Researcher: The target is a bacterial DUF4143 domain-containing protein: MSYYRTPAGVEIDFIIETAKRRPGSDPRVVAVEVKRAERWDRAWEKALLSLSASAGVKVERMIGVYCGTRAYRFGDVQVWPVADFVKALYGGDVF

The starting antibody Fv, numbered sequentially along each chain, is: VH: QVQLQQPGAELVQPGTSVRLSCKASGYDLTLHSIHWVKQRPGQGLEWIGEIALFFDTVNYNEKFKTKATLTVDKSSSTAYMQLSSLTSEDSAVYYCTRQGLLYNYLDYWGQGTLVTVSA VL: DIQMTQSPASLSASVGETVTITCRASGNIKLLVAWYQQKQGKSPQLLVYNDDVLADGVPSRFSGSESGTQYSLKINSLQPEDFGSYYCQHGTNTSWTFGSGTKLELK

Backbone model:
């Protein structure tokens, strides 16, 4: 598990490479943005979308995690309550 | 064990409606979307739509938007698809299938229900 | 919407041969493709997801790959139980598409 700053200087909390690198293939990642707020702000998807548009990486999923109670789908971004995301993580369903 | 249980067959008359059932067990029905797929004899797979309780959404293939209605009864862990105004074009096998939790693939499939619309 | 052009429509092969089935996506978009096997009279079963990840219990003679807009399923050393139909699939949060299918028949 690792994280990095995008070329535009926007930070993403977690970038998780899902498979061992293969010669001639882009890295494959799950990108996760975590917020402590109880209401999701769509502006927080910007870093995820920027990474997804970047050359040299294949973003398999873009996930927002927050302290609210509702899950959402906004385009290709899934937004999850933290409790449900942790349950999925322990279930081995994220990676 | 994850299972999606469907009745084997339905024989119905043209112009009527039928409600197909898909009983889910072995997982949390509120976390995984249920999808419905049509397959006419000798033909390929055609996506009808999905119902996702976790996201509180129902999405349809535009072709089926007026044909199919998807619902879920949480208390019985059963997904339903109602097909309306049946014609011979609706004679097919209909599968229910479960979506992976975070990804767009279908990991478990019901046995399918053969719907025959009598001419 | 993304179209998935699957080829070949049918394929005859002998036990022990290696075969490759392809799907080509319309447009220039990074996709995640899944592959399904459907034996005669049975439900489809997931073989590969996210282009190249084998589903649990799938033999290692199956492999998936991608190159540009082309996605492939390779079956090494065909076994008698591998004959049947194969479908590729792509989905978004709102739209799902299957390829037209490839019928793999014993020569």
């Amino acid at each position: 598990m690792s994280y990095y700053r995008t070329p535009a200087g926007v930070e993403i909390d977690f970038i998780i490479e899902t498979a061992k690198r293969r010669p001639g293939s882009d890295p494959r990642v799950v990108a996760v943005e975590v917020k402590r707020a109880e209401r999701w702000d769509r502006a927080w998807e910007k870093a995820l979308l920027s990474l997804s548009a970047s050359a040299g990486v294949k973003v398999e999923r873009m996930i927002g995690v927050y302290c609210g109670t509702r899950a959402y789908r906004f385009g290709d971004v899934q937004v999850w309550p933290v409790a449900d995301f942790v349950k999925a993580l322990y279930g081995g369903d994220v990676f | 064990q994850v299972q999606l249980q469907q009745p084997g067959a339905e024989l119905v008359q043209p112009g009527t409606s039928v409600r197909l059932s898909c009983k889910a067990s072995g997982y949390d029905l509120t976390l995984h979307s249920i999808h419905w797929v049509k397959q006419r004899p000798g033909q390929g797979l055609e996506w009808i739509g999905e119902i996702a309780l976790f996201f509180d959404t129902v999405n349809y293939n535009e072709k089926f938007k007026t044909k199919a209605t998807l619902t879920v009864d949480k208390s019985s862990s059963t997904a339903y698809m109602q097909l309306s105004s049946l014609t011979s074009e609706d004679s097919a096998v209909y599968y229910c299938t479960r979506q992976g939790l975070l990804y767009n693939y279908l990991d478990y499939w019901g046995q399918g229900t053969l719907v025959t619309v009598s001419a | 919407d993304i179209q998935m052009t699957q080829s070949p429509a049918s394929l005859s092969a002998s036990v022990g041969e290696t075969v490759t089935i392809t799907c080509r996506a319309s447009g220039n978009i990074k996709l995640l493709v899944a592959w399904y096997q459907q034996k005669q009279g049975k439900s489809p079963q997931l073989l590969v997801y996210n282009d190249d990840v084998l589903a649990d219990g799938v033999p290692s003679r199956f492999s998936g790959s991608e190159s540009g807009t082309q996605y492939s399923l390779k079956i090494n050393s065909l076994q008698p139980e591998d004959f049947g139909s194969y479908y590729c699939q792509h989905g978004t949060n709102t739209s799902w598409t299957f390829g037209s299918g490839t019928k793999l028949e014993l020569k």

Modeller: All structures and binding effects here are computational predictions, not measurements.

Researcher: With H: and L: marking the binder's heavy and light chains, and target residues unprefixed, do H:L31I and H:Y103T undermine what the starting design does well?

Modeller: Yes, predicted binding is far worse, with no reliable pose. H:L31 only grazes K87, whereas H:Y103 hydrogen-bonds to E60 and rests against E60 and R61. Threonine may lack that reach, but the two changes cannot be separated.

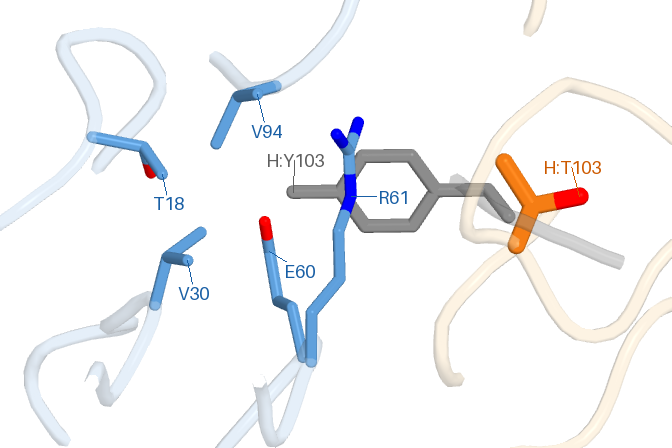
H:Y103T near E60 and R61, with the old side chain gray, the new one orange and target residues blue. The close-ups each come from a single predicted structure, whose polar contacts are dashed; the description keeps to bonds found in a majority of the models.

Researcher: Does L:D52W disrupt association with the target?

Modeller: No, it is predicted to promote it. Salt bridges to R22 and R28 give way to tryptophan packing against both, and L:D51 also settles against R28. A broad aromatic face probably suits these arginines' flat, charged ends. This candidate becomes the current lead.

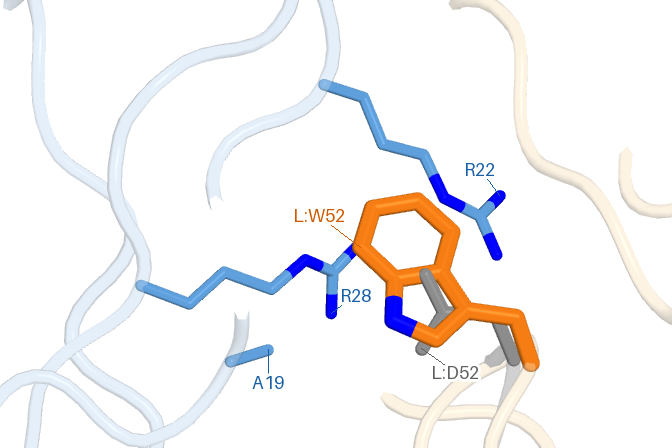
L:D52W with A19, R22 and R28.

Researcher: Claim: H:Y103R binds better than the current lead. Agree or disagree?

Modeller: Disagree; it is predicted to be about equal. Arginine replaces tyrosine's hydrogen bond to E60 with a salt bridge. Its backbone bonds to R61, but H:L102 loses that same interaction, so the gains may cancel. The current lead stays.

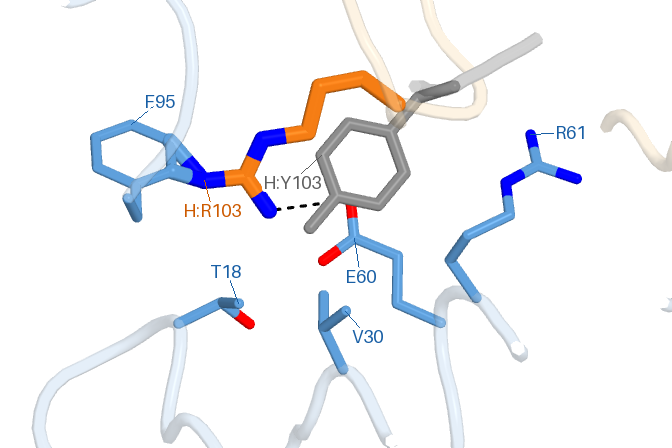
H:Y103R with T18, E60 and R61.

Researcher: Do H:G100F and H:Y103R together improve binding?

Modeller: Yes, computed binding improves. Glycine has no lasting contact, while phenylalanine lies against V94. Arginine pairs with E60, packs against T18 and bonds to the backbone of V94. Since H:Y103R alone is neutral, the added hydrophobic ring seems to make the difference, perhaps in concert with it. Both changes are kept.

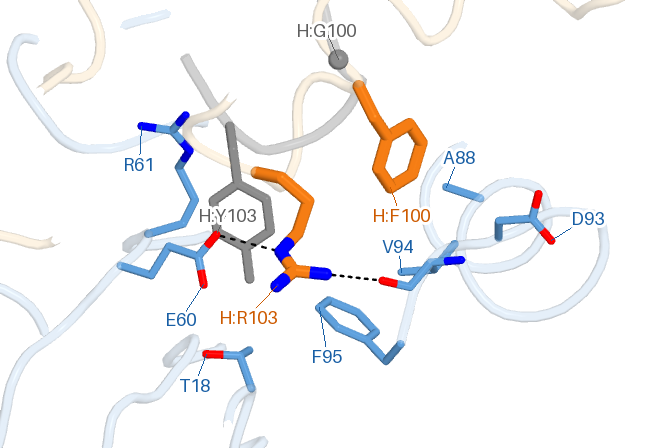
H:G100F and H:Y103R with T18, E60, R61 and V94.

Researcher: Does the candidate with L:T92S and L:N93D bind more tightly?

Modeller: No, modelled binding is essentially unchanged. Serine gains a hydrogen bond to D76, and aspartate forms salt bridges with R61 and R73. However, L:N93 already bonds to R73, Q78 and the backbone of G75, so one polar network may simply replace another. Neither change is kept.

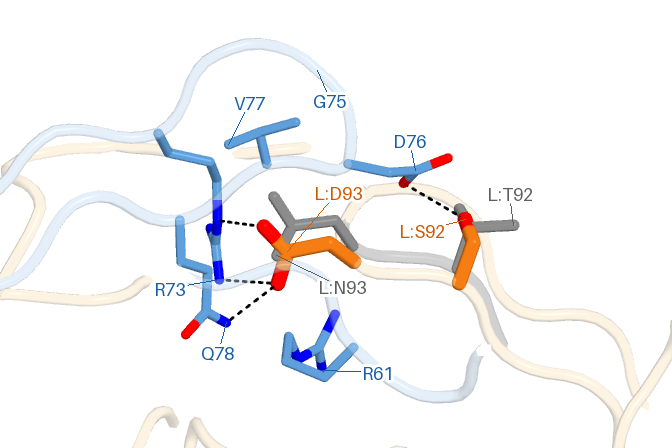
L:T92S and L:N93D with R61, R73, D76 and Q78.

Researcher: Could H:R103F with L:K30Y boost binding?

Modeller: No, binding is expected to fall sharply, and the pose is uncertain. Phenylalanine cannot reproduce the salt bridge to E60, and tyrosine replaces a lysine that bonds to the backbone of S52, S54 and V57. Either loss could be responsible.

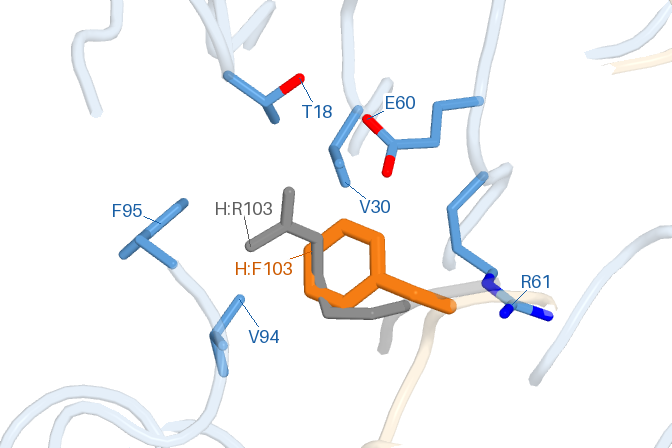
H:R103F with T18, E60 and V94.

Researcher: Do H:L101S and L:N50Y undermine the current lead?

Modeller: Yes, predicted binding weakens. H:S101 keeps leucine's backbone bond to Q78 and touches W80, but loses the bond to R61. L:Y50 merely packs against E60, where asparagine hydrogen-bonds to both T18 and E60. Lost polar contacts on either chain could explain it.

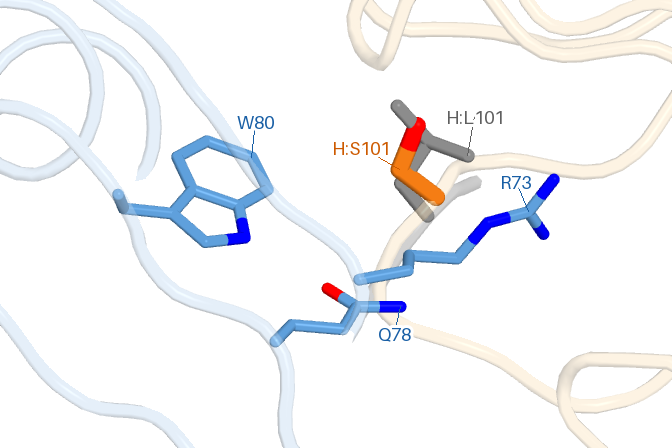
H:L101S with R73, Q78 and W80.

Researcher: Do H:Q99N and H:N104S disrupt association?

Modeller: No, the prediction is stronger association. Position H:99 only brushes R61 either way. H:N104 bonds to R61 and the backbone of E60, whereas serine nestles against E60 and bonds to its side chain. H:R103 also gains contact with F95. A small hydroxyl-bearing residue plausibly fits better here, though neither change is isolated. Both enter the current lead.

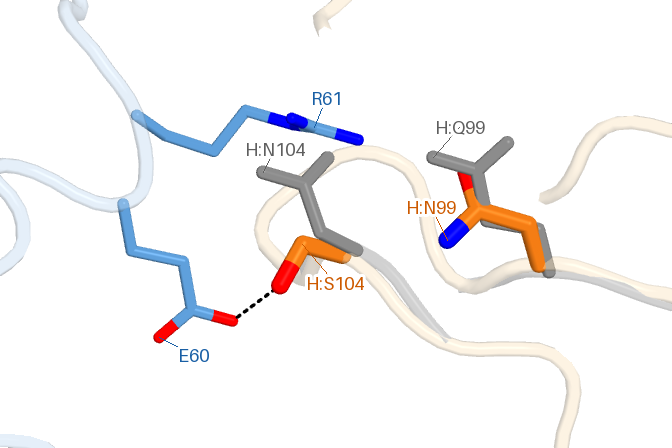
H:Q99N and H:N104S with E60 and R61.

Researcher: Claim: L:L32K makes a better binder. Agree?

Modeller: Disagree; it is predicted to bind worse. Leucine lies against R28, K58 and E60. Lysine loses K58 and forms no salt bridge with E60, while H:L102 and H:R103 lose F95. A positive charge beside R28 and K58 is probably unwelcome.

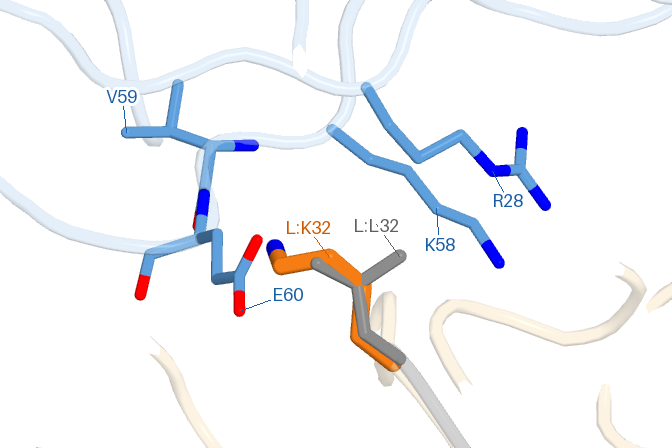
L:L32K with R28, K58 and E60.

Researcher: Does H:Y105V improve on the current lead?

Modeller: No, computed binding is on a par. Tyrosine only skims E60, and valine makes no lasting contact, suggesting that this position contributes little. H:T57 and L:N93 lose hydrogen bonds to R73 without evident cost. The change is not kept.

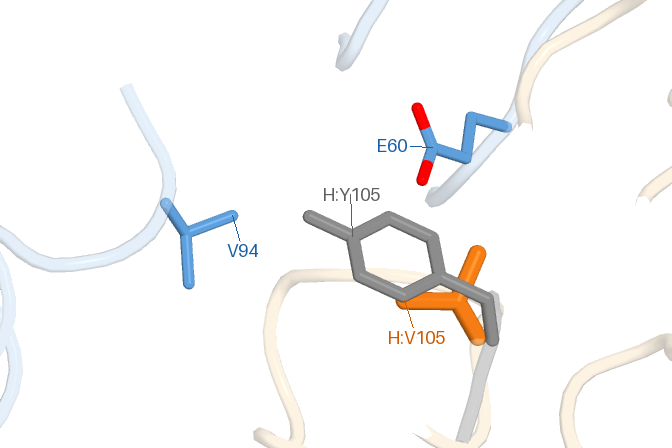
H:Y105V with E60 and V94.

Researcher: Does the H:S104R candidate bind more tightly?

Modeller: No, modelled binding is weaker. Arginine gives up serine's close contacts with E60 for a salt bridge to D76, and H:F100 loses A88 and V94. The long side chain apparently shifts the loop at a cost the new charge pair cannot repay.

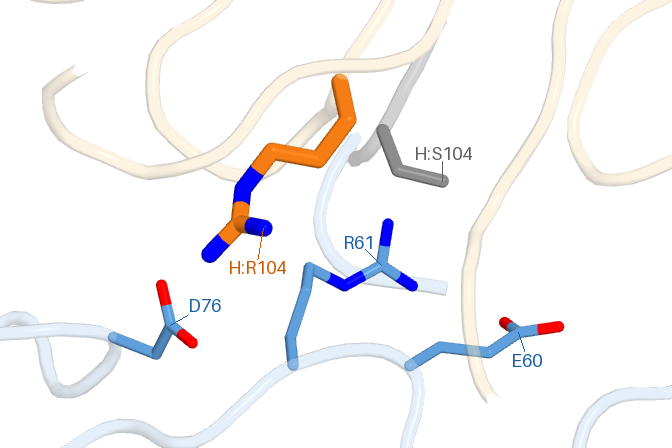
H:S104R with E60, R61 and D76.

Researcher: Could H:R103E strengthen binding?

Modeller: No, it is expected to reduce it. Glutamate pairs with R61 but loses arginine's contacts with T18, E60, V94 and F95. This position seems to need a partner for E60, which tyrosine or arginine supplies and another acid would repel.

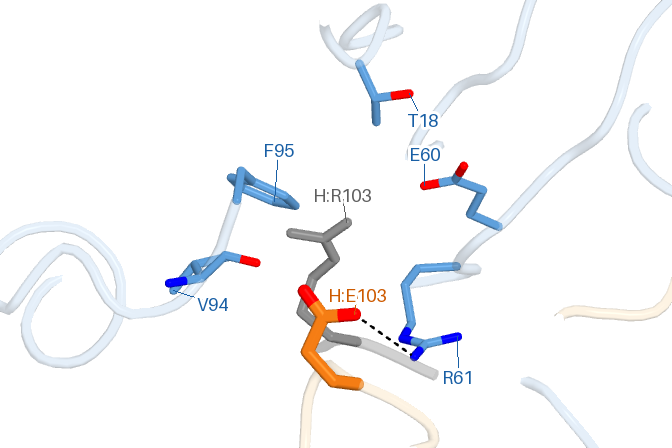
H:R103E with T18, E60, R61 and F95.

Researcher: Does L:D51Y undermine what the current lead does well?

Modeller: Yes, predicted binding is far worse. Aspartate forms salt bridges with R28 and K58, while tyrosine hardly reaches R22 and R28. Unlike at neighbouring L:52, the ring finds little packing to offset the lost charge, which probably explains the opposite outcome.

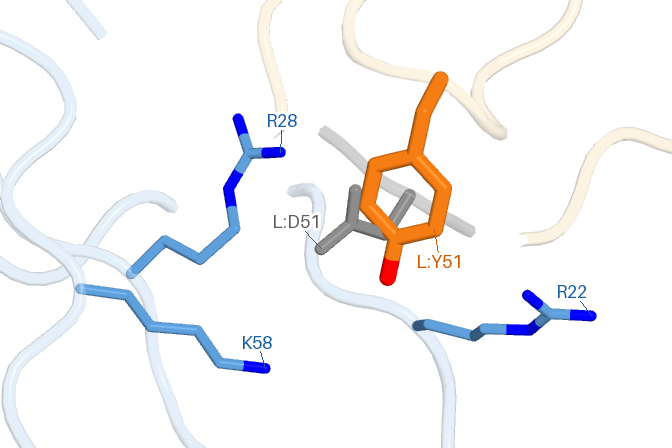
L:D51Y with R22, R28 and K58.

Researcher: Does L:N93R disrupt association?

Modeller: Yes, the predicted association is weaker. Asparagine's hydrogen bonds with R73, G75, D76 and Q78 disappear, leaving only packing against R73 and G75. Given the earlier tolerance of aspartate, this pocket seems to prefer a short hydrogen-bond acceptor to a long positive residue beside R73.

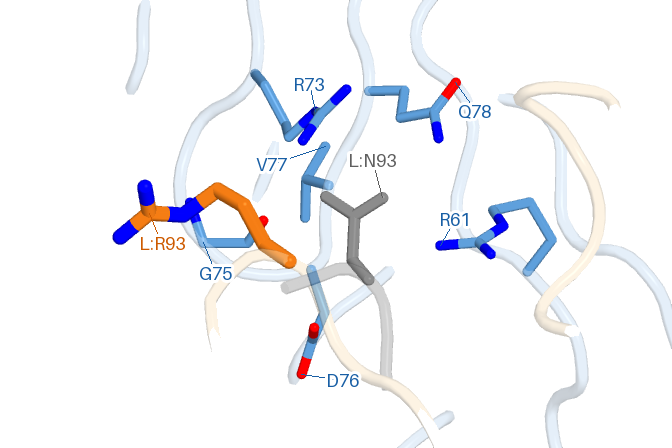
L:N93R with R73, G75, D76 and Q78.

Researcher: Claim: the candidate with H:F55L and L:I29V binds better. Agree?

Modeller: Disagree; it is predicted to bind far worse, with no dependable pose. H:F55 spreads across A71, Y72, R73, Q78 and W80, whereas L:I29 scarcely meets K58. Losing the ring is the likelier cause, although the light-chain change might alter its loop's shape.

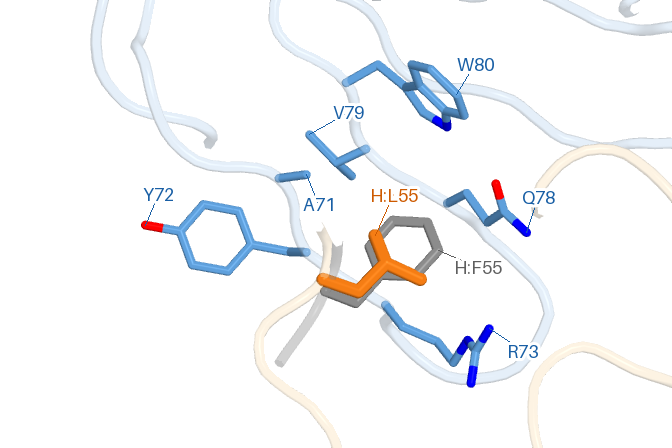
H:F55L with A71, Y72, R73, Q78 and W80.

Researcher: Do H:F55K and L:L32E improve binding?

Modeller: No, computed binding declines steeply, and no convincing pose emerges. Lysine removes the same ring and would bring positive charge near R73. Glutamate replaces leucine's packing with an acid near E60. Either could hurt, so this supports a need for H:F55 without proving it.

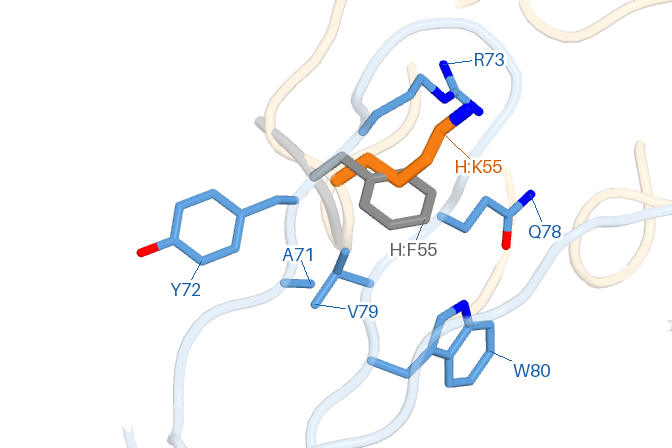
H:F55K, laid onto the earlier design's pose, with A71, R73, Q78 and W80.

Researcher: Does the candidate with H:L31Y and L:L32V bind more tightly?

Modeller: No, modelled binding is essentially unchanged. Tyrosine keeps leucine's packing against W80, K87 and A88 and adds a hydrogen bond to D84, but H:D28 loses its salt bridge to K87. Valine retains R28 and E60 while losing K58. Gains and losses may balance, and the current lead stays.

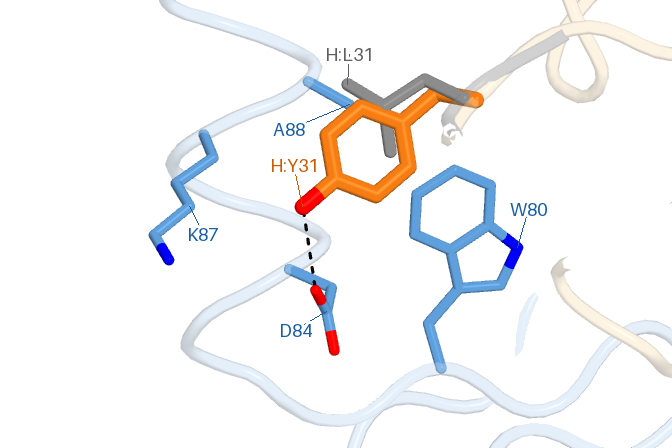
H:L31Y with W80, D84, K87 and A88.

Researcher: Could H:L102F with L:L31Y boost binding?

Modeller: No, it is expected to reduce it. Phenylalanine keeps leucine's contacts with I63, W80 and F85 but exchanges F95 for V94. L:Y31 loses the backbone bond to K58. Either larger ring may fit poorly; the contacts do not settle which.

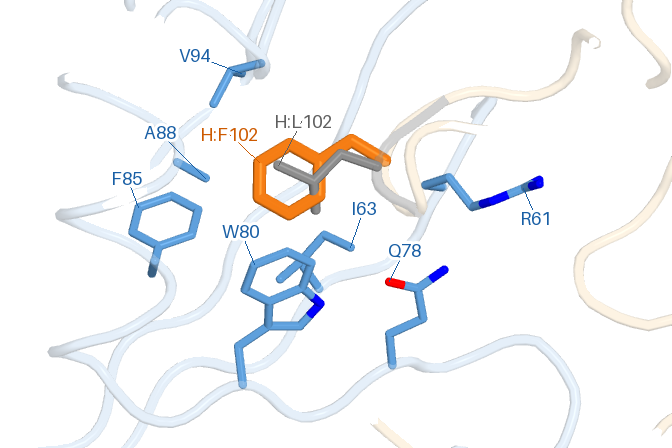
H:L102F with I63, W80, F85 and V94.

Researcher: Which design is best overall?

Modeller: The one carrying L:D52W, H:G100F, H:Y103R, H:Q99N and H:N104S. It has a confidently modelled interface and is predicted to bind far better than the start: VH: QVQLQQPGAELVQPGTSVRLSCKASGYDLTLHSIHWVKQRPGQGLEWIGEIALFFDTVNYNEKFKTKATLTVDKSSSTAYMQLSSLTSEDSAVYYCTRNFLLRSYLDYWGQGTLVTVSA VL: DIQMTQSPASLSASVGETVTITCRASGNIKLLVAWYQQKQGKSPQLLVYNDWVLADGVPSRFSGSESGTQYSLKINSLQPEDFGSYYCQHGTNTSWTFGSGTKLELK

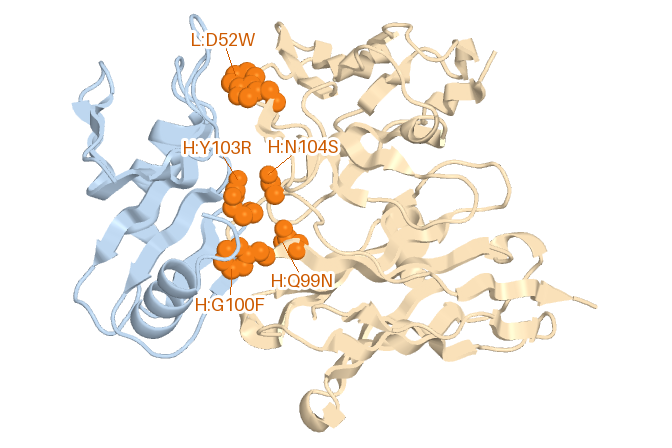
The final complex, with the target pale blue, the binder pale orange and changed side chains as orange spheres.

Researcher: What does this target want from a binder?

Modeller: The predictions favor hydrophobic cover around W80: H:F55 toward A71 and R73, H:L102 against I63, F85 and F95, and H:F100 over A88 and V94. Around E60, they favor a long hydrogen-bond donor at H:103 and a small polar residue at H:104, with L:N50 bonding alongside.

On the basic patch of R22, R28 and K58, they favor an acid at L:51, tryptophan at L:52 and an uncharged aliphatic residue at L:32. Near R73 and Q78, L:93 is best kept short and polar.

They argue against positive charge at L:32, L:93 or H:104, an acid at H:103, and tyrosine at L:51. Replacing H:F55 also looks risky, though that evidence comes only from paired changes. A new salt bridge is not enough when it displaces a well-fitted set of contacts.